# Substitutions in a minibinder against a WIYLD domain-containing protein

Target, a WIYLD domain-containing protein from Glycine subgen. Soja: MHGITHMDAALDAMRPLGFRTQLILRTVNELLDELLQVYGGNQGWCFIEEAYYKLLMEALLSKQQGSAEYKVGMELTK

Starting design, a 94-residue minibinder: NNMNKKEKKEYKELTEELQSLAKKVKKIKKRVDKEEDVEKSLKELEKIDNKAIILLFETVAYGFTDLVNKTKDLIAFILKLRKKLKAIRKRRAQ

A model of the two together, with the target as the first chain:
């Protein structure tokens, strides 16, 4: 059988942050599609994995938070 | 509560780091609202974002769920500010 896939690694990195598996899978597939359109090649996972999965984490947070306005300072500095 | 002395020290240190980052982001938000210092703000937010990402993984490793959630909220807000600043930059470039 195969070893750890890129997707397996992404799931292992993101699930402890509180993201559900289906959201991770959907978001990765969306990012890979977008990166293919922009860069045309096999670089998608490189971008997703860079900087501790920064791109993926930010995409996931954007989906979870929606458009809700966040009040910095009122919630974090008190 | 059943946290040992080492865990209580780490909780305090991570809380203080989170509060420090949040204060910096609050100052940047005021500049973003005025559309001032766009490039400076983008550079500062990138540094803060990198620190917040490291902080997120640290809070997960210790199991400090309240700090995990607060750090996730901070990172999400940083993303909103960066998107707004990039939109301002694009508008000004044309």
């Amino acid at each position: 059988m195969h070893g750890i896939t890129h997707m397996d690694a992404a799931l292992d990195a993101m699930r402890p942050l509180g993201f559900r598996t289906q959201l991770i899978l959907r978001t990765v597939n969306e990012l890979l599609d977008e990166l293919l359109q922009v860069y045309g090649g096999n670089q998608g996972w490189c971008f997703i994995e860079e900087a501790y999965y920064k791109l993926l984490m930010e995409a996931l947070l954007s989906k979870q938070q929606g458009s809700a306005e966040y009040k910095v300072g009122m919630e974090l500095t008190k | 509560n059943n946290m040992n002395k080492k865990e209580k020290k780490e909780y305090k240190e991570l809380t203080e780091e989170l509060q420090s980052l949040a204060k910096k982001v609050k100052k940047i938000k005021k500049r973003v609202d005025k559309e001032e210092d766009v490039e400076k703000s983008l550079k500062e937010l990138e540094k803060i974002d990198n620190k917040a990402i490291i902080l997120l993984f640290e809070t997960v490793a210790y199991g400090f769920t309240d700090l995990v959630n607060k750090t996730k909220d901070l990172i999400a807000f940083i993303l909103k500010l960066r998107k707004k600043l990039k939109a301002i930059r694009k508008r000004r470039a044309q």

The site combines nonpolar side chains (target Pro16, Leu17, Phe19, Tyr52, Met57 and Leu61) with charged ones (target Lys54 and Glu58) and a loop that includes target Gln65 and Tyr70. The binder meets it mainly through helices 2 and 3.

All structures and binding outcomes here are computer predictions, not measurements. Each variant is made from, and compared with, the best design so far. Residues belong to the binder unless labelled as the target's.

## Leu79His

Problem. Leu79, on helix 3, rests against target Glu58. Can histidine take its place?

Solution. Predicted affinity falls, so leucine stays. No reliable bound pose emerges, but a rigid, polar ring may fit poorly against the glutamate's carbon chain.

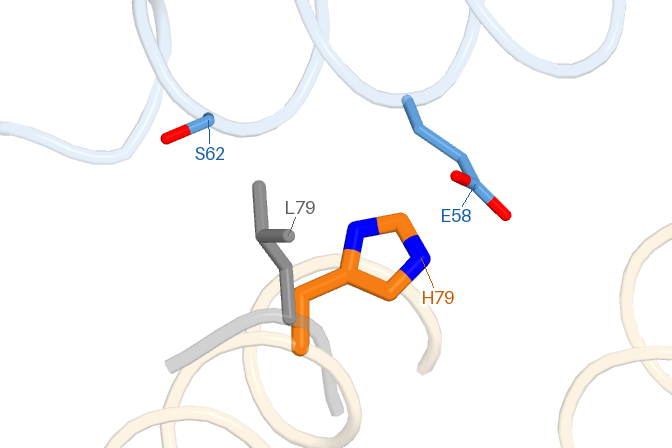
Leu79His beside target Glu58 and Ser62, with the old side chain gray, the new one orange and target residues blue. The close-ups each come from a single predicted structure, whose polar contacts are dashed; some don't hold up in repeat predictions, and the text doesn't count them.

## Glu46Val

Problem. Glu46, on helix 2, forms a salt bridge with target Lys54. What does valine do here?

Solution. Predicted binding is about the same, and glutamate is retained. Valine makes no lasting target contact, suggesting that the bridge contributes little.

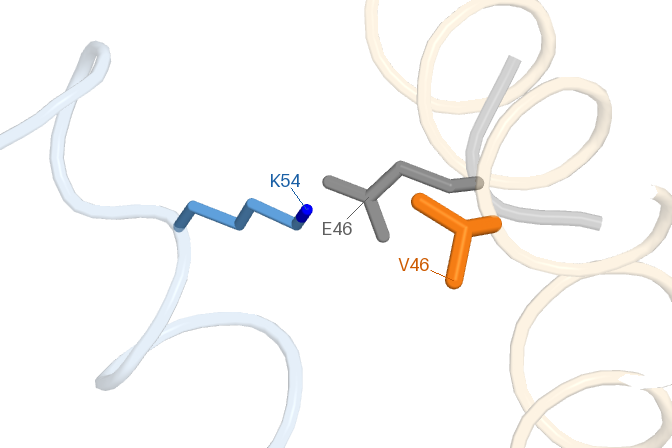
Glu46Val with target Lys54.

## Val32Ala

Problem. Val32, on helix 1, has no stable contact with the target. Does shortening it matter?

Solution. The calculation has no clear preference, so valine remains. Alanine also lies away from the target, which probably explains the tie.

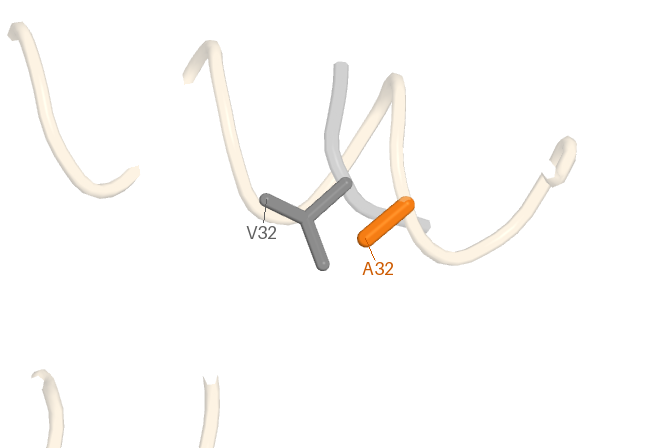
Val32Ala, with no target residue near enough to draw.

## Asp73Thr and Ala76Gln

Problem. On helix 3, Asp73 grazes target Tyr70 and Ala76 lies against target Gln65. How do threonine and glutamine compare?

Solution. The pair is predicted to improve binding and is carried forward. Thr73 brushes target Val72. Gln76 lies against target Leu61 and Gln65 and hydrogen-bonds to that leucine's backbone, while Lys72 loses contact with target Phe19. Glutamine's longer reach and amide plausibly help, although neither substitution is tested alone.

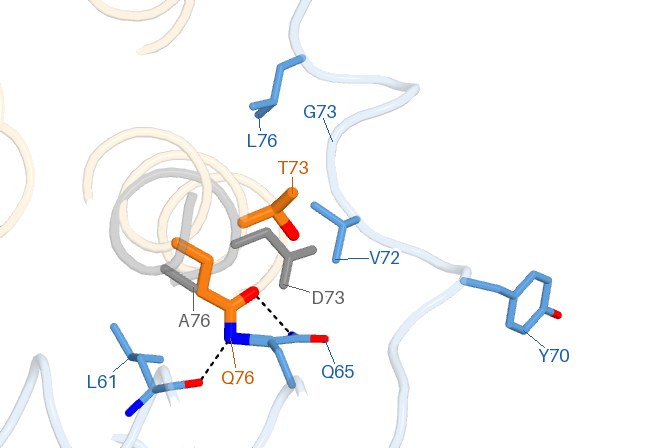
Asp73Thr and Ala76Gln with target Leu61, Gln65, Tyr70 and Val72.

## Leu56Trp and Lys72Thr

Problem. Leu56, on helix 2, contacts target Leu17 and Met57. Lys72, on helix 3, hydrogen-bonds to the backbone of target Leu17 and leans on target Leu61. What follows from enlarging one and shortening the other?

Solution. Predicted affinity falls sharply, and neither substitution is kept. The variant cannot be placed reliably on the target. Tryptophan may crowd the interface, threonine may fall short of the backbone, or both.

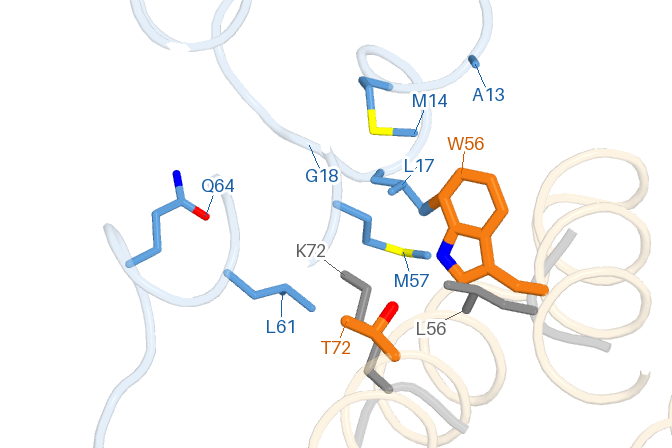
Leu56Trp and Lys72Thr with target Leu17, Met57 and Leu61.

## Val60Asp and Lys80Leu

Problem. Val60, on helix 2, sits against target Pro16 and Leu17; Lys80, on helix 3, has no consistent target partner. How do aspartate and leucine fare?

Solution. Predicted affinity hardly moves, and the pair is set aside. Asp60 keeps valine's partners, and Leu80 skims target Gln65 and Glu69. Phe57 gains contact with target Met14, while Ile53 loses target Met57. Position 60 may be exposed enough to tolerate a charge, or opposing effects may cancel.

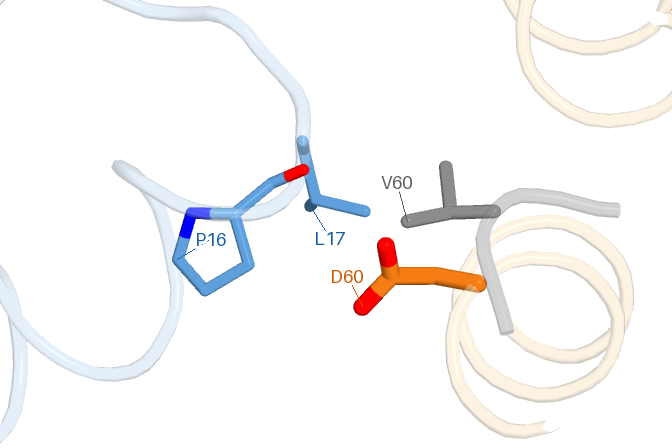
Val60Asp with target Pro16 and Leu17.

## Phe57Val

Problem. In the best design so far, Phe57 on helix 2 covers target Leu17 and Met57. What happens without its ring?

Solution. Predicted binding is essentially unchanged, and phenylalanine stays. Val57 meets target Tyr52 instead, and Leu56 loses target Met57. A smaller nonpolar side chain apparently suffices.

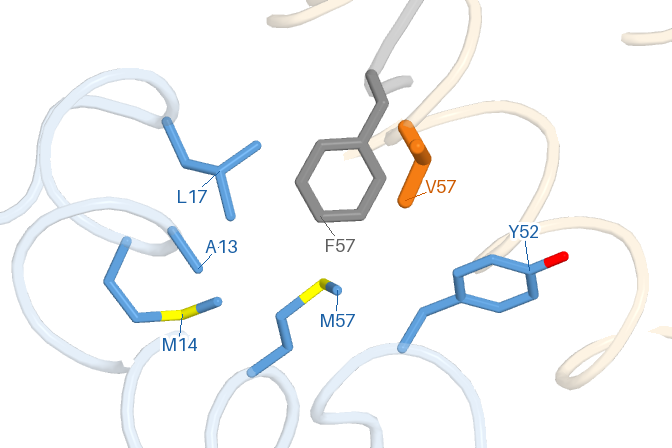
Phe57Val with target Leu17, Tyr52 and Met57.

## Asp49Lys and Lys72Ile

Problem. Asp49, on helix 2, lies near the like-charged target Glu58. Lys72 bonds to the backbone of target Leu17 and touches target Leu61. What comes of reversing the first charge and removing the second?

Solution. The calculation strongly disfavors the pair, which is dropped, and gives no dependable pose. Isoleucine's side chain cannot donate lysine's hydrogen bond, and Lys49 might repel target Lys54. Both variants lacking Lys72 fare badly, which implicates that lysine without isolating it.

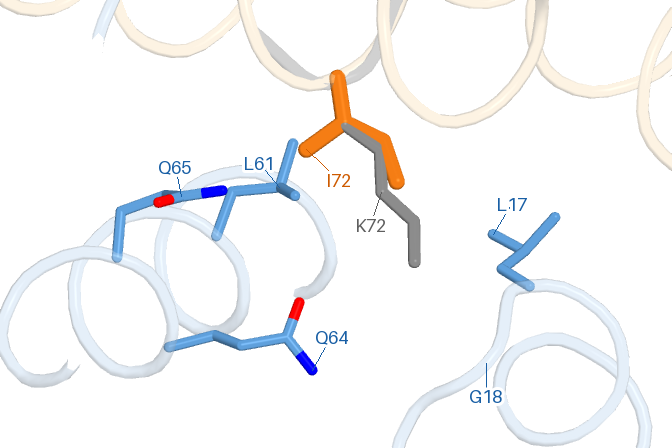
Lys72Ile, overlaid on the earlier design's pose, with target Leu17, Gly18 and Leu61.

## Ile75Leu and Leu79Phe

Problem. On helix 3, Ile75 presses against target Leu61, and Leu79 against target Glu58. How do other nonpolar shapes perform?

Solution. Together they are predicted to impair binding, so the original residues remain. The bound arrangement is uncertain. Shape may matter here as well as hydrophobicity, though either substitution could be responsible.

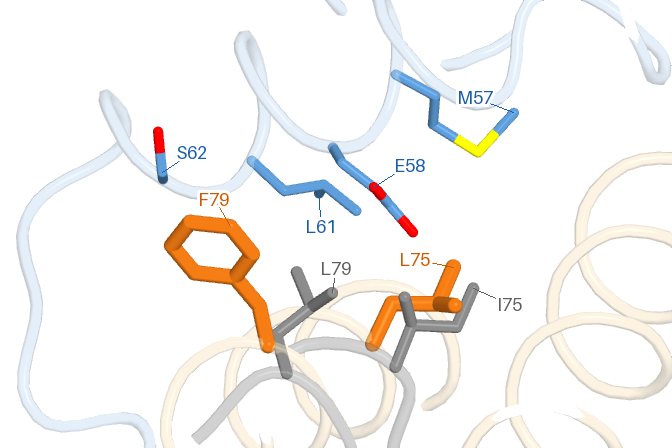
Ile75Leu and Leu79Phe with target Met57, Glu58, Leu61 and Ser62.

## Arg82Lys

Problem. Arg82, on helix 3, makes a salt bridge with target Glu58. Does the choice of positive side chain matter?

Solution. Predicted affinity holds about level, and arginine is retained. Lys82 lacks the bridge and sits near the positive target Lys54, while Lys70 gains contact with target Leu76. The bridge seems dispensable, or the new contact compensates.

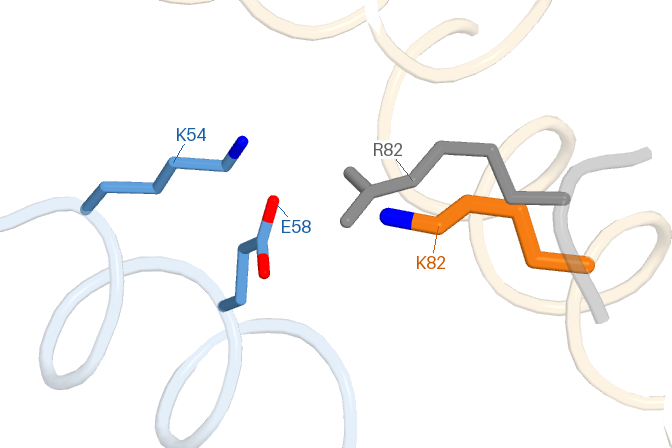
Arg82Lys with target Lys54 and Glu58.

## Leu56Lys

Problem. Leu56 nestles against target Leu17 and Met57. What is the effect of lysine alone?

Solution. It is predicted to impair binding severely and is discarded. No trustworthy pose shows why, but burying a long, charged side chain against nonpolar residues would probably strip away water without supplying a countercharge.

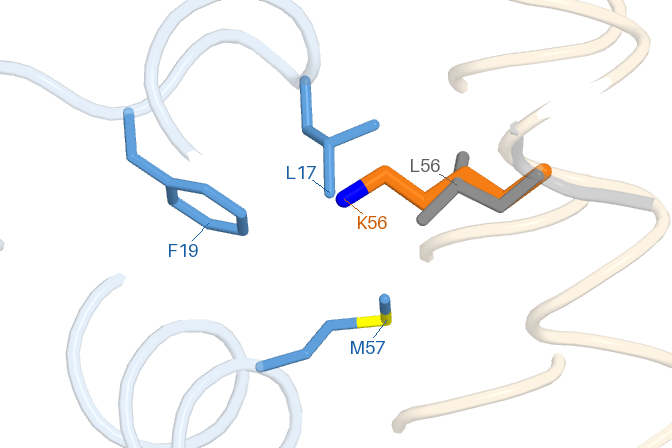
Leu56Lys, overlaid on the earlier design's pose, with target Leu17, Phe19 and Met57.

## Ile53Tyr and Phe77Gly

Problem. Ile53, on helix 2, contacts target Lys54 and Met57. Phe77, on helix 3, currently has no persistent target contact. What results from adding one ring and removing another?

Solution. This variant is disfavored by the calculation and is not kept. Tyr53 retains isoleucine's partners and hydrogen-bonds to the backbone of target Tyr52 and Lys54; Gly77 grazes target Gln65. The binder shifts: target Met57 gains Ile75 but loses Leu56 and Phe57, and Glu46 loses its salt bridge. Disturbed packing, or glycine's tendency to weaken helices, may outweigh the new bonds.

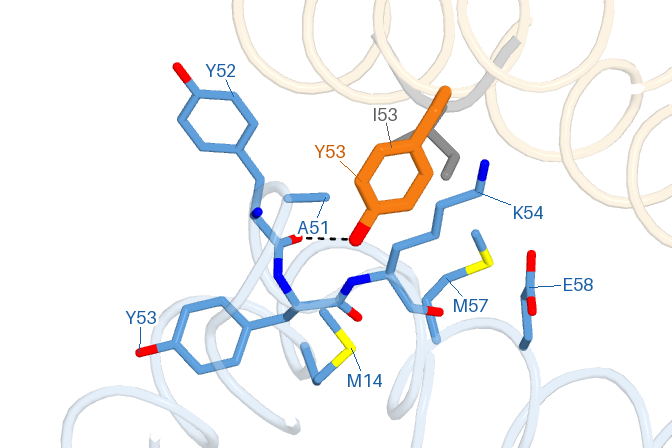
Ile53Tyr with target Tyr52, Lys54 and Met57.

## Val60Ala

Problem. Val60 rests on target Pro16 and Leu17. How does trimming it to a methyl group affect the design?

Solution. Predicted affinity rises, and Ala60 joins Thr73 and Gln76 in the best design so far. Alanine touches the same target residues only lightly, but Phe57 now reaches target Met14 and Lys72 regains target Phe19. Less bulk may let these neighbours settle, and alanine also suits a helix better than valine.

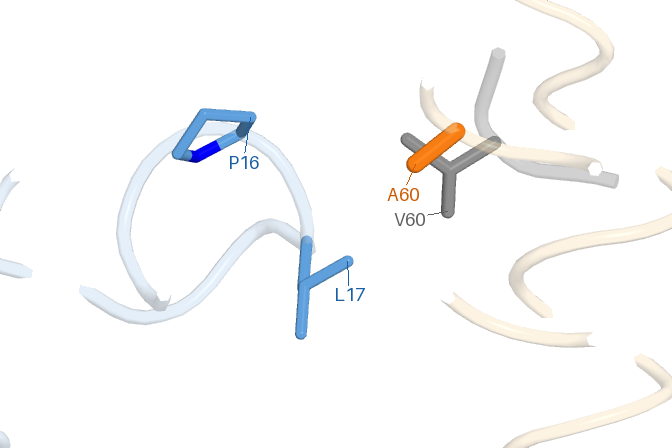
Val60Ala with target Pro16 and Leu17.

## Lys70Tyr

Problem. Lys70, on helix 3, just reaches target Leu76. What difference does an aromatic ring make?

Solution. The calculation finds little difference, so lysine stays. The tyrosine only brushes target Glu75 and Leu76, suggesting a peripheral position.

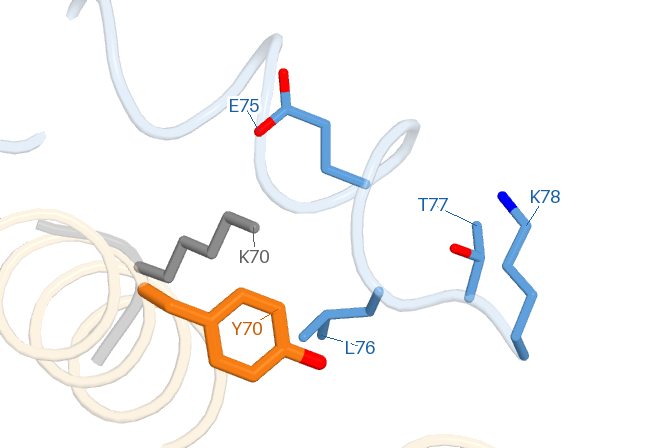
Lys70Tyr with target Glu75 and Leu76.

## Asn50Trp and Lys80His

Problem. In the best design so far, Asn50 on helix 2 hydrogen-bonds to target Lys54, and Lys80 forms a salt bridge with target Glu69. How do tryptophan and histidine compare?

Solution. Predicted affinity falls steeply, and both are rejected. With no credible pose, the cause is uncertain. Bulky tryptophan may disrupt the hydrogen bond, while mostly neutral histidine would be a poor salt-bridge partner.

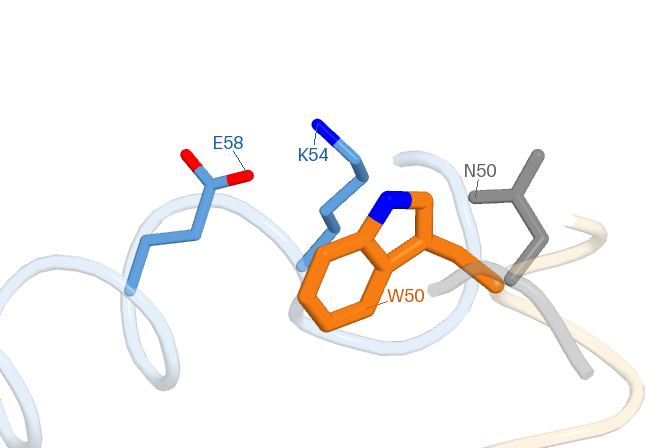
Asn50Trp with target Lys54 and Glu58.

## Leu18Met and Asp33Asn

Problem. Neither Leu18 nor Asp33, both on helix 1, regularly touches the target. What do methionine and asparagine change?

Solution. Predicted binding stays much the same, and neither is adopted. Met18 lightly touches target Met74 and Asn33 remains out of contact, so both are probably too remote to matter.

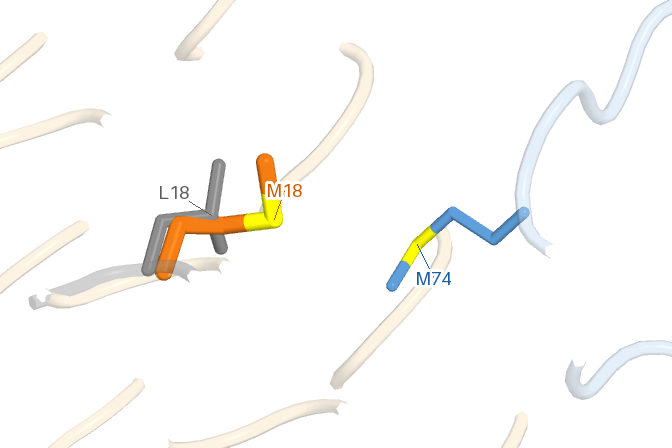
Leu18Met with target Met74.

## Leu56Ala

Problem. Leu56 still lies against target Leu17 and Met57. How does alanine fare there?

Solution. The calculation favors it, and it is carried forward. Ala56 keeps contact with target Met57 but not target Leu17, and Gln76 loses a backbone hydrogen bond it had by now formed with target Gln65. These losses do not explain the gain. Perhaps alanine relieves crowding, which would fit the poor predictions for the variants with tryptophan or lysine here.

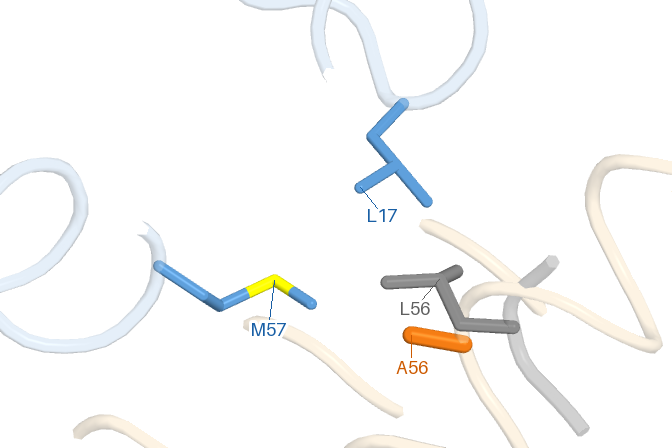
Leu56Ala with target Leu17 and Met57.

## Leu56Ala, Val60Ala, Asp73Thr and Ala76Gln

The best design overall carries these four substitutions. Its predicted binding is far better than the starting design's, and its interface is modelled with confidence.

Final sequence: NNMNKKEKKEYKELTEELQSLAKKVKKIKKRVDKEEDVEKSLKELEKIDNKAIILAFETAAYGFTDLVNKTKTLIQFILKLRKKLKAIRKRRAQ

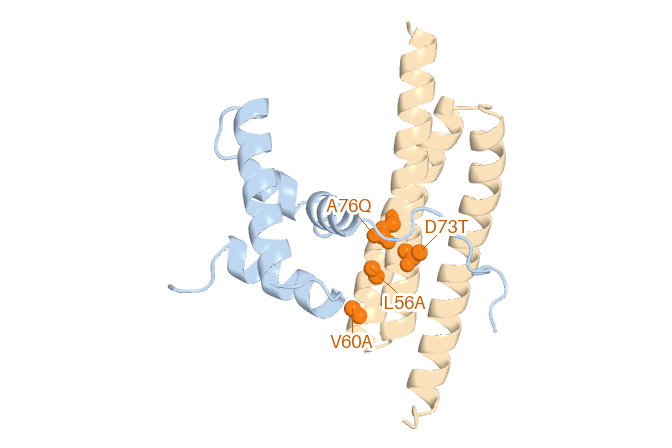
The final complex, with the target pale blue, the binder pale orange and side chains that differ from the start as orange spheres.

## What this target wants from a binder

On helix 2, the predictions favor small, nonpolar side chains at positions 56 and 60, facing target Met57 and Pro16. Ile53 and Phe57 supply broader packing nearby, although valine is tolerated at 57.

On helix 3, they favor long hydrogen-bond donors that reach the target's backbone: Lys72 to target Leu17 and Gln76, introduced with Thr73, to target Leu61. Aliphatic Ile75 and Leu79 fit against target Leu61 and Glu58. The polar links from Asn50 to target Lys54 and from Lys80 to target Glu69 also look worth keeping. Except for Leu79, the evidence for these residues comes from paired substitutions.

The predictions argue against lysine at 56 and histidine at 79 and, less directly, against replacing Lys72, placing glycine at 77 or adding large rings at 50, 53, 56 or 79. They are largely indifferent to the helix 1 substitutions tried, to tyrosine at binder position 70 and to losing the salt bridge of either Glu46 or Arg82.